# Side-chain variation in a minibinder against mouse mitochondrial acyl carrier protein

The target was the mitochondrial acyl carrier protein of Mus musculus, which holds growing acyl chains during fatty acid synthesis. The site was a mostly helical surface where acidic residues surrounded a small hydrophobic patch.

Target sequence: SDAPPLTLDGIKDRVLYVLKLYDKIDPEKLSVNSHFMKDLGLDSLDQVEIIMAMEDEFGFEIPDIDAEKLMCPQEIVDYIADKKDVYE

The starting design was a 92-residue minibinder: MSRRERFRERLRELFRAFQELGPDDREGIREFLERSRDVIREFAESSEEFRELLREYDEVIENLDSEEIRRNVYEIAENLLNRAIEIFRALQ

Predicted complex (target, then binder):
């Protein structure tokens, strides 16, 4: 079936939705530029869990060489947008 | 599959197994620690950091009956897995 086209705002909303479900994240500290480690107090294991949740949400695998560079929601949004050829 | 890709896959399997553990599941946590140790041992020949981590796994497993380790075994397992991920990523 045909889903609506994926947009930058749609990606952002879905990334933030997934992160809001993560019980170790204080939602009052969560913004698109919140650094997982420095701002949200997460560790490397948490970051791996977040990336795996994003893989499940968006339906594709993120190789670890790419995943280890994604340290805030905006970086995840940009990566997904690039891989899905979303520019608007 | 390359050695790095195979190790990554084994780390992801450990992560998923850890997610299924409850903090009070001592037998499960012991089995997880032993499985984790086997994964780290495969990589320890090529990395001093993994050899050090392997010694910590051995020490924890050998001392599971001590009160401090028994009381904190879930957190210890979590910390060791976190360190494995950090070492793996530092090796490129």
């Amino acid at each position: 079936s045909d889903a609506p086209p994926l947009t930058l705002d749609g990606i952002k909303d879905r990334v933030l939705y997934v992160l809001k479900l993560y019980d170790k994240i204080d939602p009052e500290k969560l913004s698109v530029n919140s650094h997982f480690m420095k701002d949200l107090g997460l560790d490397s294991l948490d970051q791996v869990e977040i990336i795996m949740a994003m893989e499940d949400e968006f339906g594709f695998e993120i190789p670890d060489i790419d995943a280890e560079k994604l340290m805030c929601p905006q970086e995840i949004v940009d990566y997904i947008a690039d891989k899905k050829d979303v520019y608007e | 599959m390359s050695r790095r890709e195979r190790f990554r896959e084994r780390l992801r399997e450990l992560f998923r197994a850890f997610q299924e553990l409850g903090p009070d599941d001592r037998e499960g946590i012991r089995e997880f620690l032993e499985r984790s140790r086997d994964v780290i041992r495969e990589f320890a020949e090529s990395s001093e950091e993994f050899r050090e981590l392997l010694r910590e796994y051995d020490e924890v497993i050998e001392n599971l009956d001590s009160e401090e380790i028994r009381r904190n075994v879930y957190e210890i397992a979590e910390n060791l897995l976190n360190r494995a991920i950090e070492i793996f990523r530092a090796l490129q």

All structures and changes in binding described here were predicted by computation, and none was observed experimentally.

Binder helices 1 and 4 faced the site. The binder's F15, L81 and I85 covered the patch formed by target L45, V48 and M52, while its R12 and R89 formed salt bridges with target E55 and D64, respectively. Each step was made on, and compared with, the current lead, meaning the best design up to that point.

## Step 1. Q19R

Q19R, in helix 1, left predicted affinity essentially unchanged. The glutamine had only grazed target E49, and the arginine merely brushed target M52, finding no partner for its charge. The starting design remained the current lead.

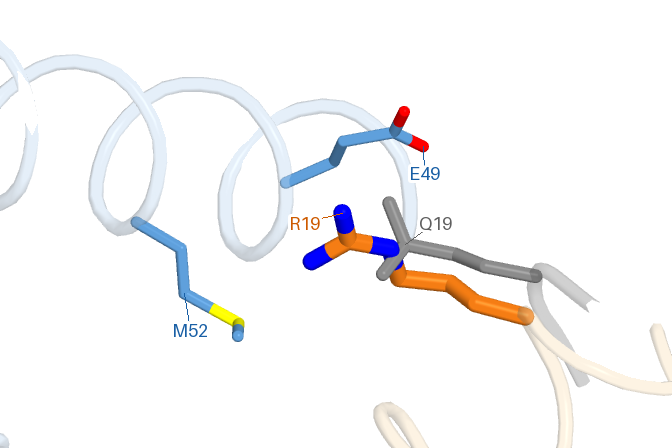
Q19R with target E49 and M52, showing the old side chain in gray, the new one in orange and target residues in blue. These views use one predicted model apiece and draw its polar contacts as dashes; the text goes by what most predictions agree on, which may be fewer bonds.

## Step 2. E78R

With E78R, in helix 4, the modelled interaction became much stronger. The glutamate had formed a salt bridge with target K24. The arginine instead bridged target D43 and D46 and lay against L45. Pairing with the aspartates probably outweighed repulsion from the nearby lysine, and this variant became the current lead.

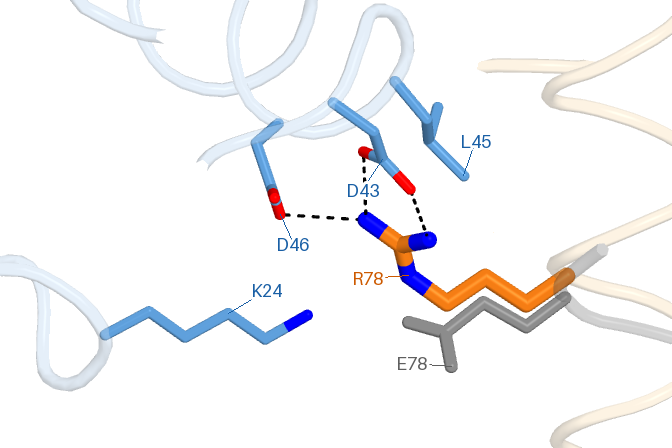
E78R with target K24, D43, L45 and D46.

## Step 3. E9R

The helix 1 mutation E9R made no appreciable difference by the score. Neither side chain held a steady contact with the target, suggesting that extra positive charge was not sufficient in itself. The mutation was set aside.

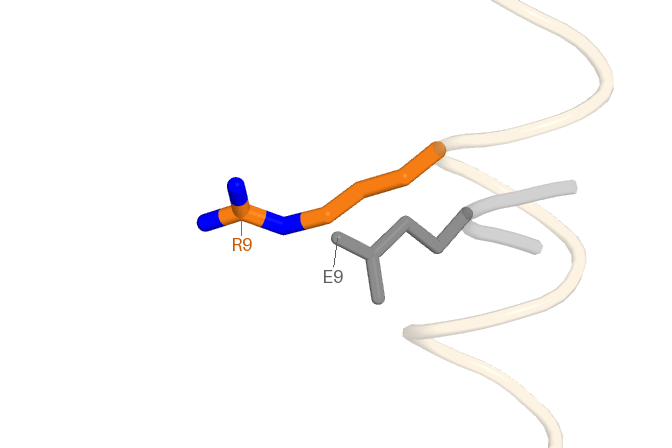
E9R, with no target residue near enough to be drawn.

## Step 4. R8A and E9R

When R8A was combined with E9R, predicted affinity rose. The alanine rested against target D64, as the arginine had, and binder R9 still lacked a steady partner. Since E9R alone had been neutral, the gain appeared to require R8A, either alone or in concert with it, although the contacts did not show why. Both mutations were carried forward.

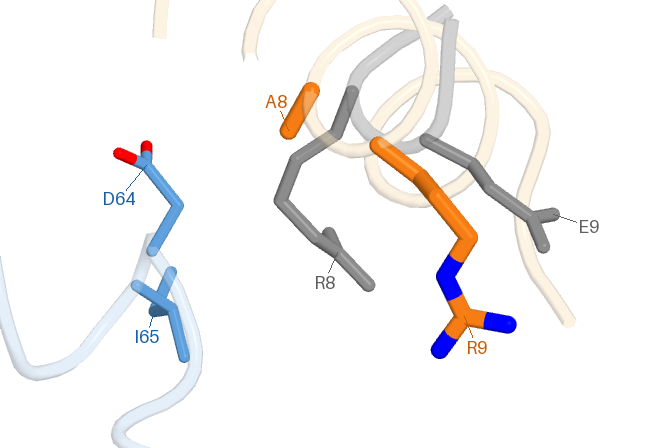
R8A and E9R with target D64 and I65.

## Step 5. R12Y

Predicted affinity fell sharply with R12Y, in helix 1. The arginine had formed a salt bridge with target E55, which a neutral, less flexible tyrosine could not replace. That loss was a plausible cause, but the variant could not be placed reliably on the target, so its contacts were uncertain. R12 was retained.

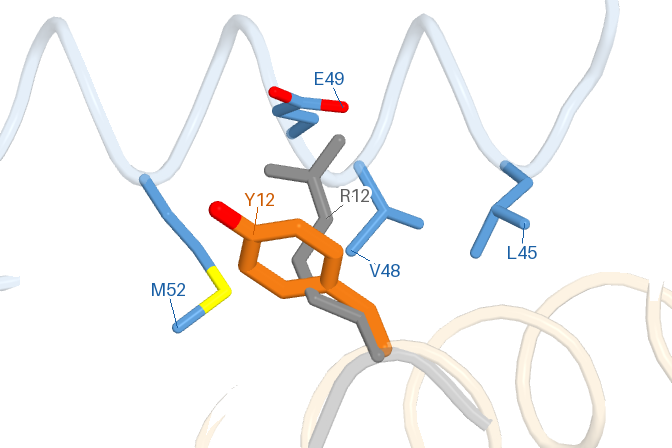
R12Y with target L45, V48, E49 and M52, the old binder overlaid on the new pose.

## Step 6. R78Y

R78Y weakened the modelled interaction. The tyrosine still lay against target L45 and made a hydrogen bond to D43, but the salt bridges to D43 and D46 were gone. A neutral hydroxyl was apparently a poor substitute for a positive charge beside these carboxylates, and R78 stayed.

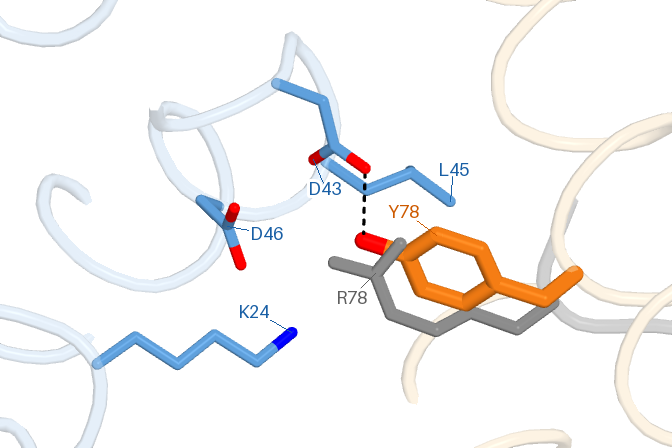
R78Y with target K24, D43, L45 and D46.

## Step 7. A8Y

The A8Y variant was superior by the score and became the current lead. Like the alanine, the tyrosine touched target D64. Elsewhere, binder R9 gained a salt bridge to target E61, binder I85 met target V48 and binder F88 met target D64, although the bridge from binder R4 to target E68 was among the contacts lost. The benefit may have come from this wider adjustment.

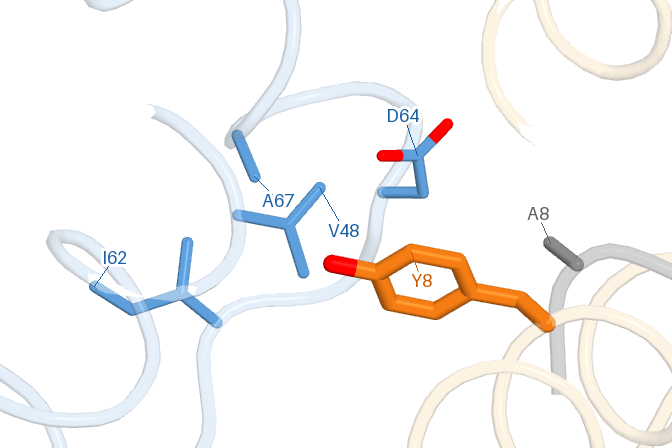
A8Y with target V48, I62, D64 and A67.

## Step 8. Y8W

Predicted affinity held level with Y8W. The larger ring kept the contact with target D64 and also reached V48, while binder F88 lost its contact with D64 and binder Q19 its hydrogen bond to target E49. Gains and losses may have cancelled, and Y8 was kept.

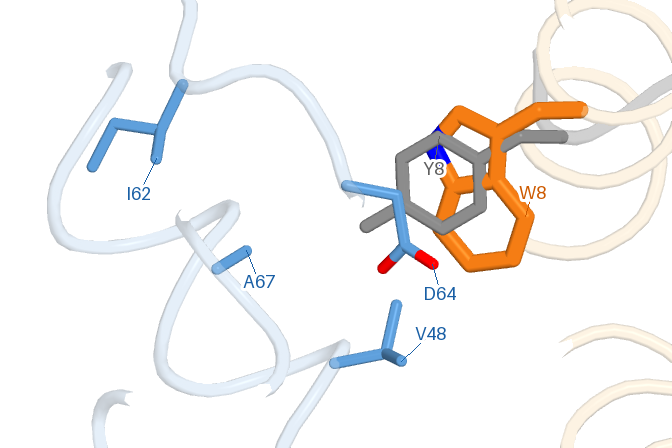
Y8W with target V48, I62, D64 and A67.

## Step 9. Y8M and R89K

Together, Y8M and R89K lowered predicted affinity. The methionine preserved the contact with target D64. In helix 4, R89 had hydrogen-bonded to target Q47, bridged D64 and leaned on E68, whereas the lysine only skimmed Q47 and E68. Losing the broad guanidinium group, which can engage several partners at once, was a likely cause, but neither mutation was tested alone. Both were dropped.

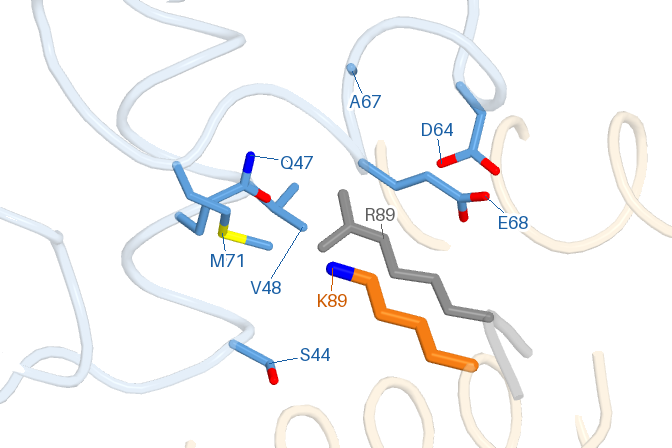
R89K with nearby target residues, including Q47, D64 and E68.

## Step 10. Y8E and Q19R

The pair Y8E and Q19R roughly matched the current lead by the score. The glutamate stayed against target D64 and added a hydrogen bond to its backbone. Binder position 19 exchanged a hydrogen bond with target E49 for a salt bridge with D56, while binder R12 replaced R9 as the partner of target E61. The separate effects were unresolved, and neither mutation was kept.

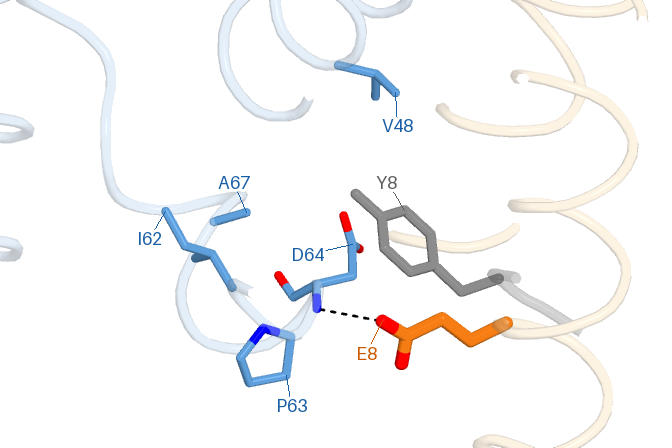
Y8E with target V48, I62, P63, D64 and A67.

## Step 11. R12E

R12E made the modelled interaction far weaker and was rejected. The arginine had lain across target M52 while bridging E55, and the variant had no dependable binding geometry. A glutamate would probably be repelled by this acidic surface. Together with R12Y, the result suggested that R12 anchored helix 1.

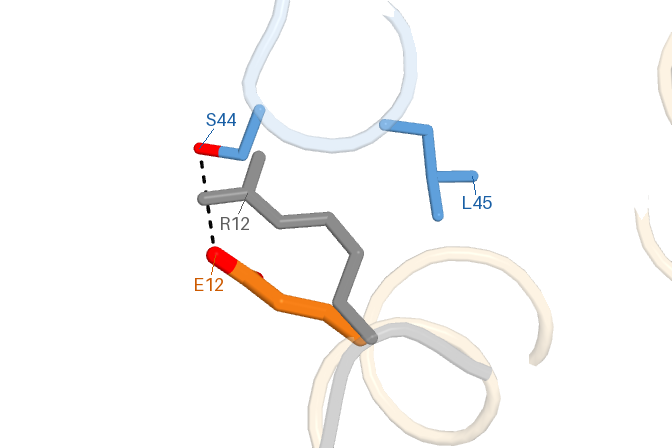
R12E with target S44 and L45, the old binder overlaid on the new pose.

## Step 12. R89D

The R89D variant was greatly inferior by the score. The arginine's contacts with target Q47, D64 and E68 gave way to a hydrogen bond with S44, and the binder shifted on the target, losing helix 1 contacts with target E49, M52 and E61. A short, negative side chain presumably could neither span the original partners nor sit comfortably near the acidic ones. R89 was retained.

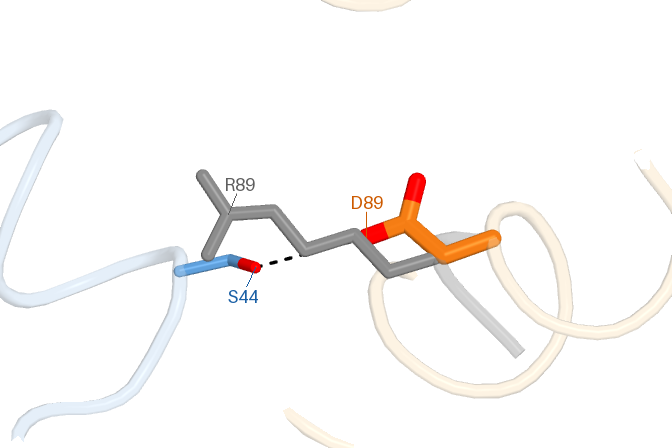
R89D with target S44, the old binder overlaid on the new pose.

## Step 13. F15V

With F15V, in helix 1, predicted affinity rose. Despite its smaller size, the valine touched the same target residues as the phenylalanine: L45, E49 and M52. Binder R16 gained a salt bridge to target D56, and binder Q19 and I85 settled against target E49 and L45, respectively. Less bulk may have let these neighbours fit more closely. This variant became the current lead.

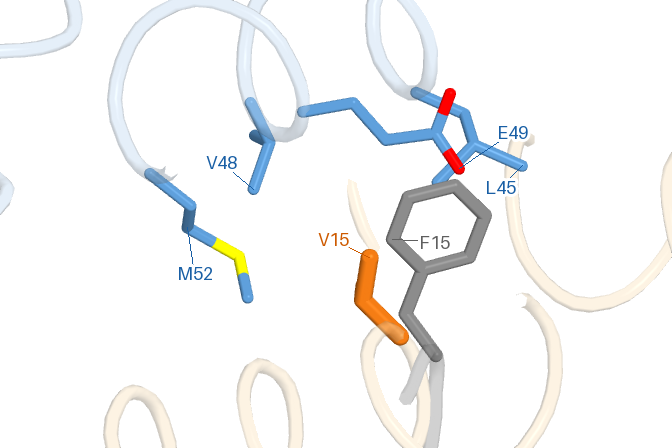
F15V with target L45, V48, E49 and M52.

## Step 14. Y8S

Y8S left the modelled interaction about as strong as before. The serine scarcely reached target D64, against which the tyrosine had rested, so the ring appeared dispensable in this background. Direct packing was therefore a doubtful explanation for the earlier gain from A8Y. The current lead was unchanged.

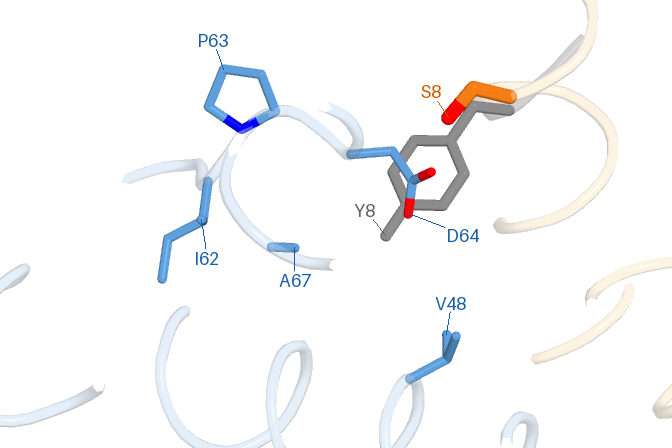
Y8S with target V48, I62, P63, D64 and A67.

## Step 15. R78K

By the score, R78K was comparable to the current lead. The lysine kept the salt bridge to target D43 and the contact with L45, but did not bridge D46. Set beside R78Y, this implied that positive charge mattered more here than the particular shape of arginine. R78 remained in place.

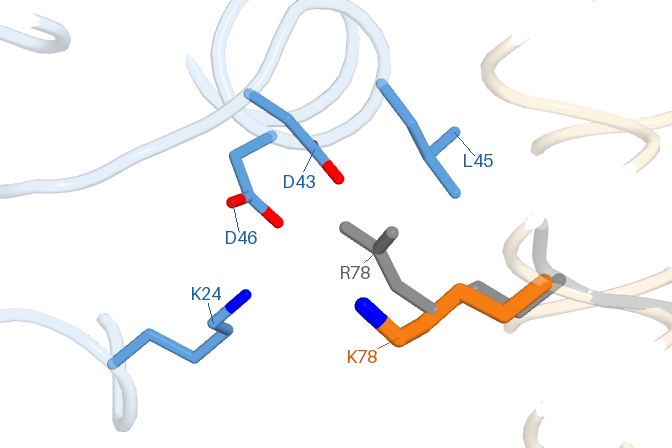
R78K with target K24, D43, L45 and D46.

## Step 16. Q19R

Applied to the current lead, Q19R hardly moved predicted affinity. The glutamine's hydrogen bond and packing with target E49 were replaced by salt bridges to D23 and E49, but binder R16 lost its bridge to target D56. That loss may have offset the new pairings, and Q19 was kept.

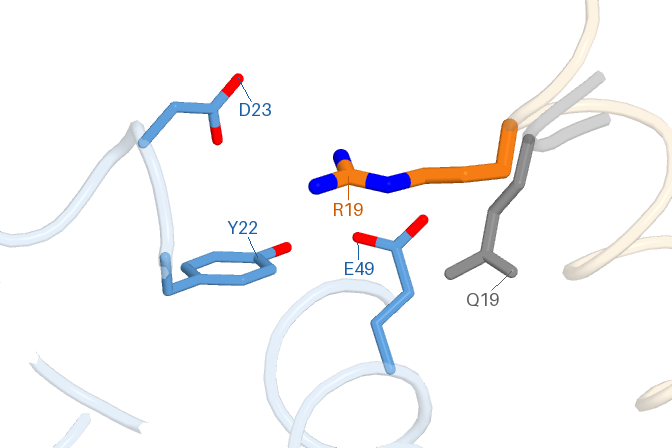
Q19R with target Y22, D23 and E49.

## Step 17. Y8E

On its own, Y8E brought no clear change in the modelled interaction. The glutamate lay against target D64, as the tyrosine had, and hydrogen-bonded to its backbone. It also brought like charges close together, perhaps cancelling any benefit. The mutation was not adopted.

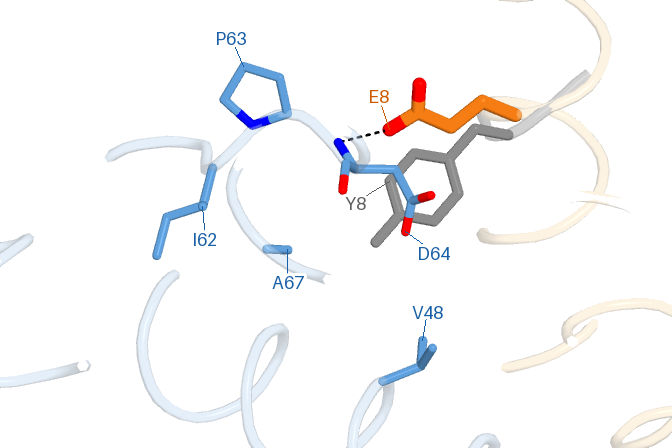
Y8E with target V48, I62, P63, D64 and A67.

## The final design and the preferences of the target

The best design came from step 13. It carried R8Y, E9R, F15V and E78R relative to the start, with much higher predicted affinity and a confidently modelled interface.

Final sequence: MSRRERFYRRLRELVRAFQELGPDDREGIREFLERSRDVIREFAESSEEFRELLREYDEVIENLDSEEIRRNVYEIARNLLNRAIEIFRALQ

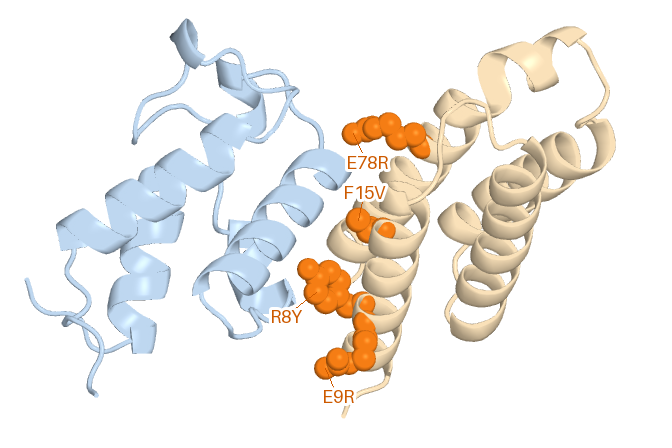
The final complex, with the target in pale blue, the binder in pale orange and side chains that differ from the start as orange spheres.

The predictions favored a hydrophobic centre flanked by positive side chains placed against specific target carboxylates. The clearest preferences were for arginine at binder position 12 facing target E55, arginine at 89 facing target Q47, D64 and E68, and arginine or lysine at 78 beside target D43. At the centre, valine was preferred to phenylalanine at position 15. Binder L81 and I85 completed the packing, and N82 hydrogen-bonded to the backbone of target S44 and L45, although these positions were never varied.

Other binder positions were more permissive. At position 8, tyrosine ranked above alanine, yet tryptophan, serine and glutamate each did about as well as tyrosine. Arginine alone at 9 or 19 offered no clear advantage. The predictions argued for avoiding tyrosine at 78, the combination of Y8M and R89K and, above all, tyrosine at 12 or an acidic side chain at 12 or 89.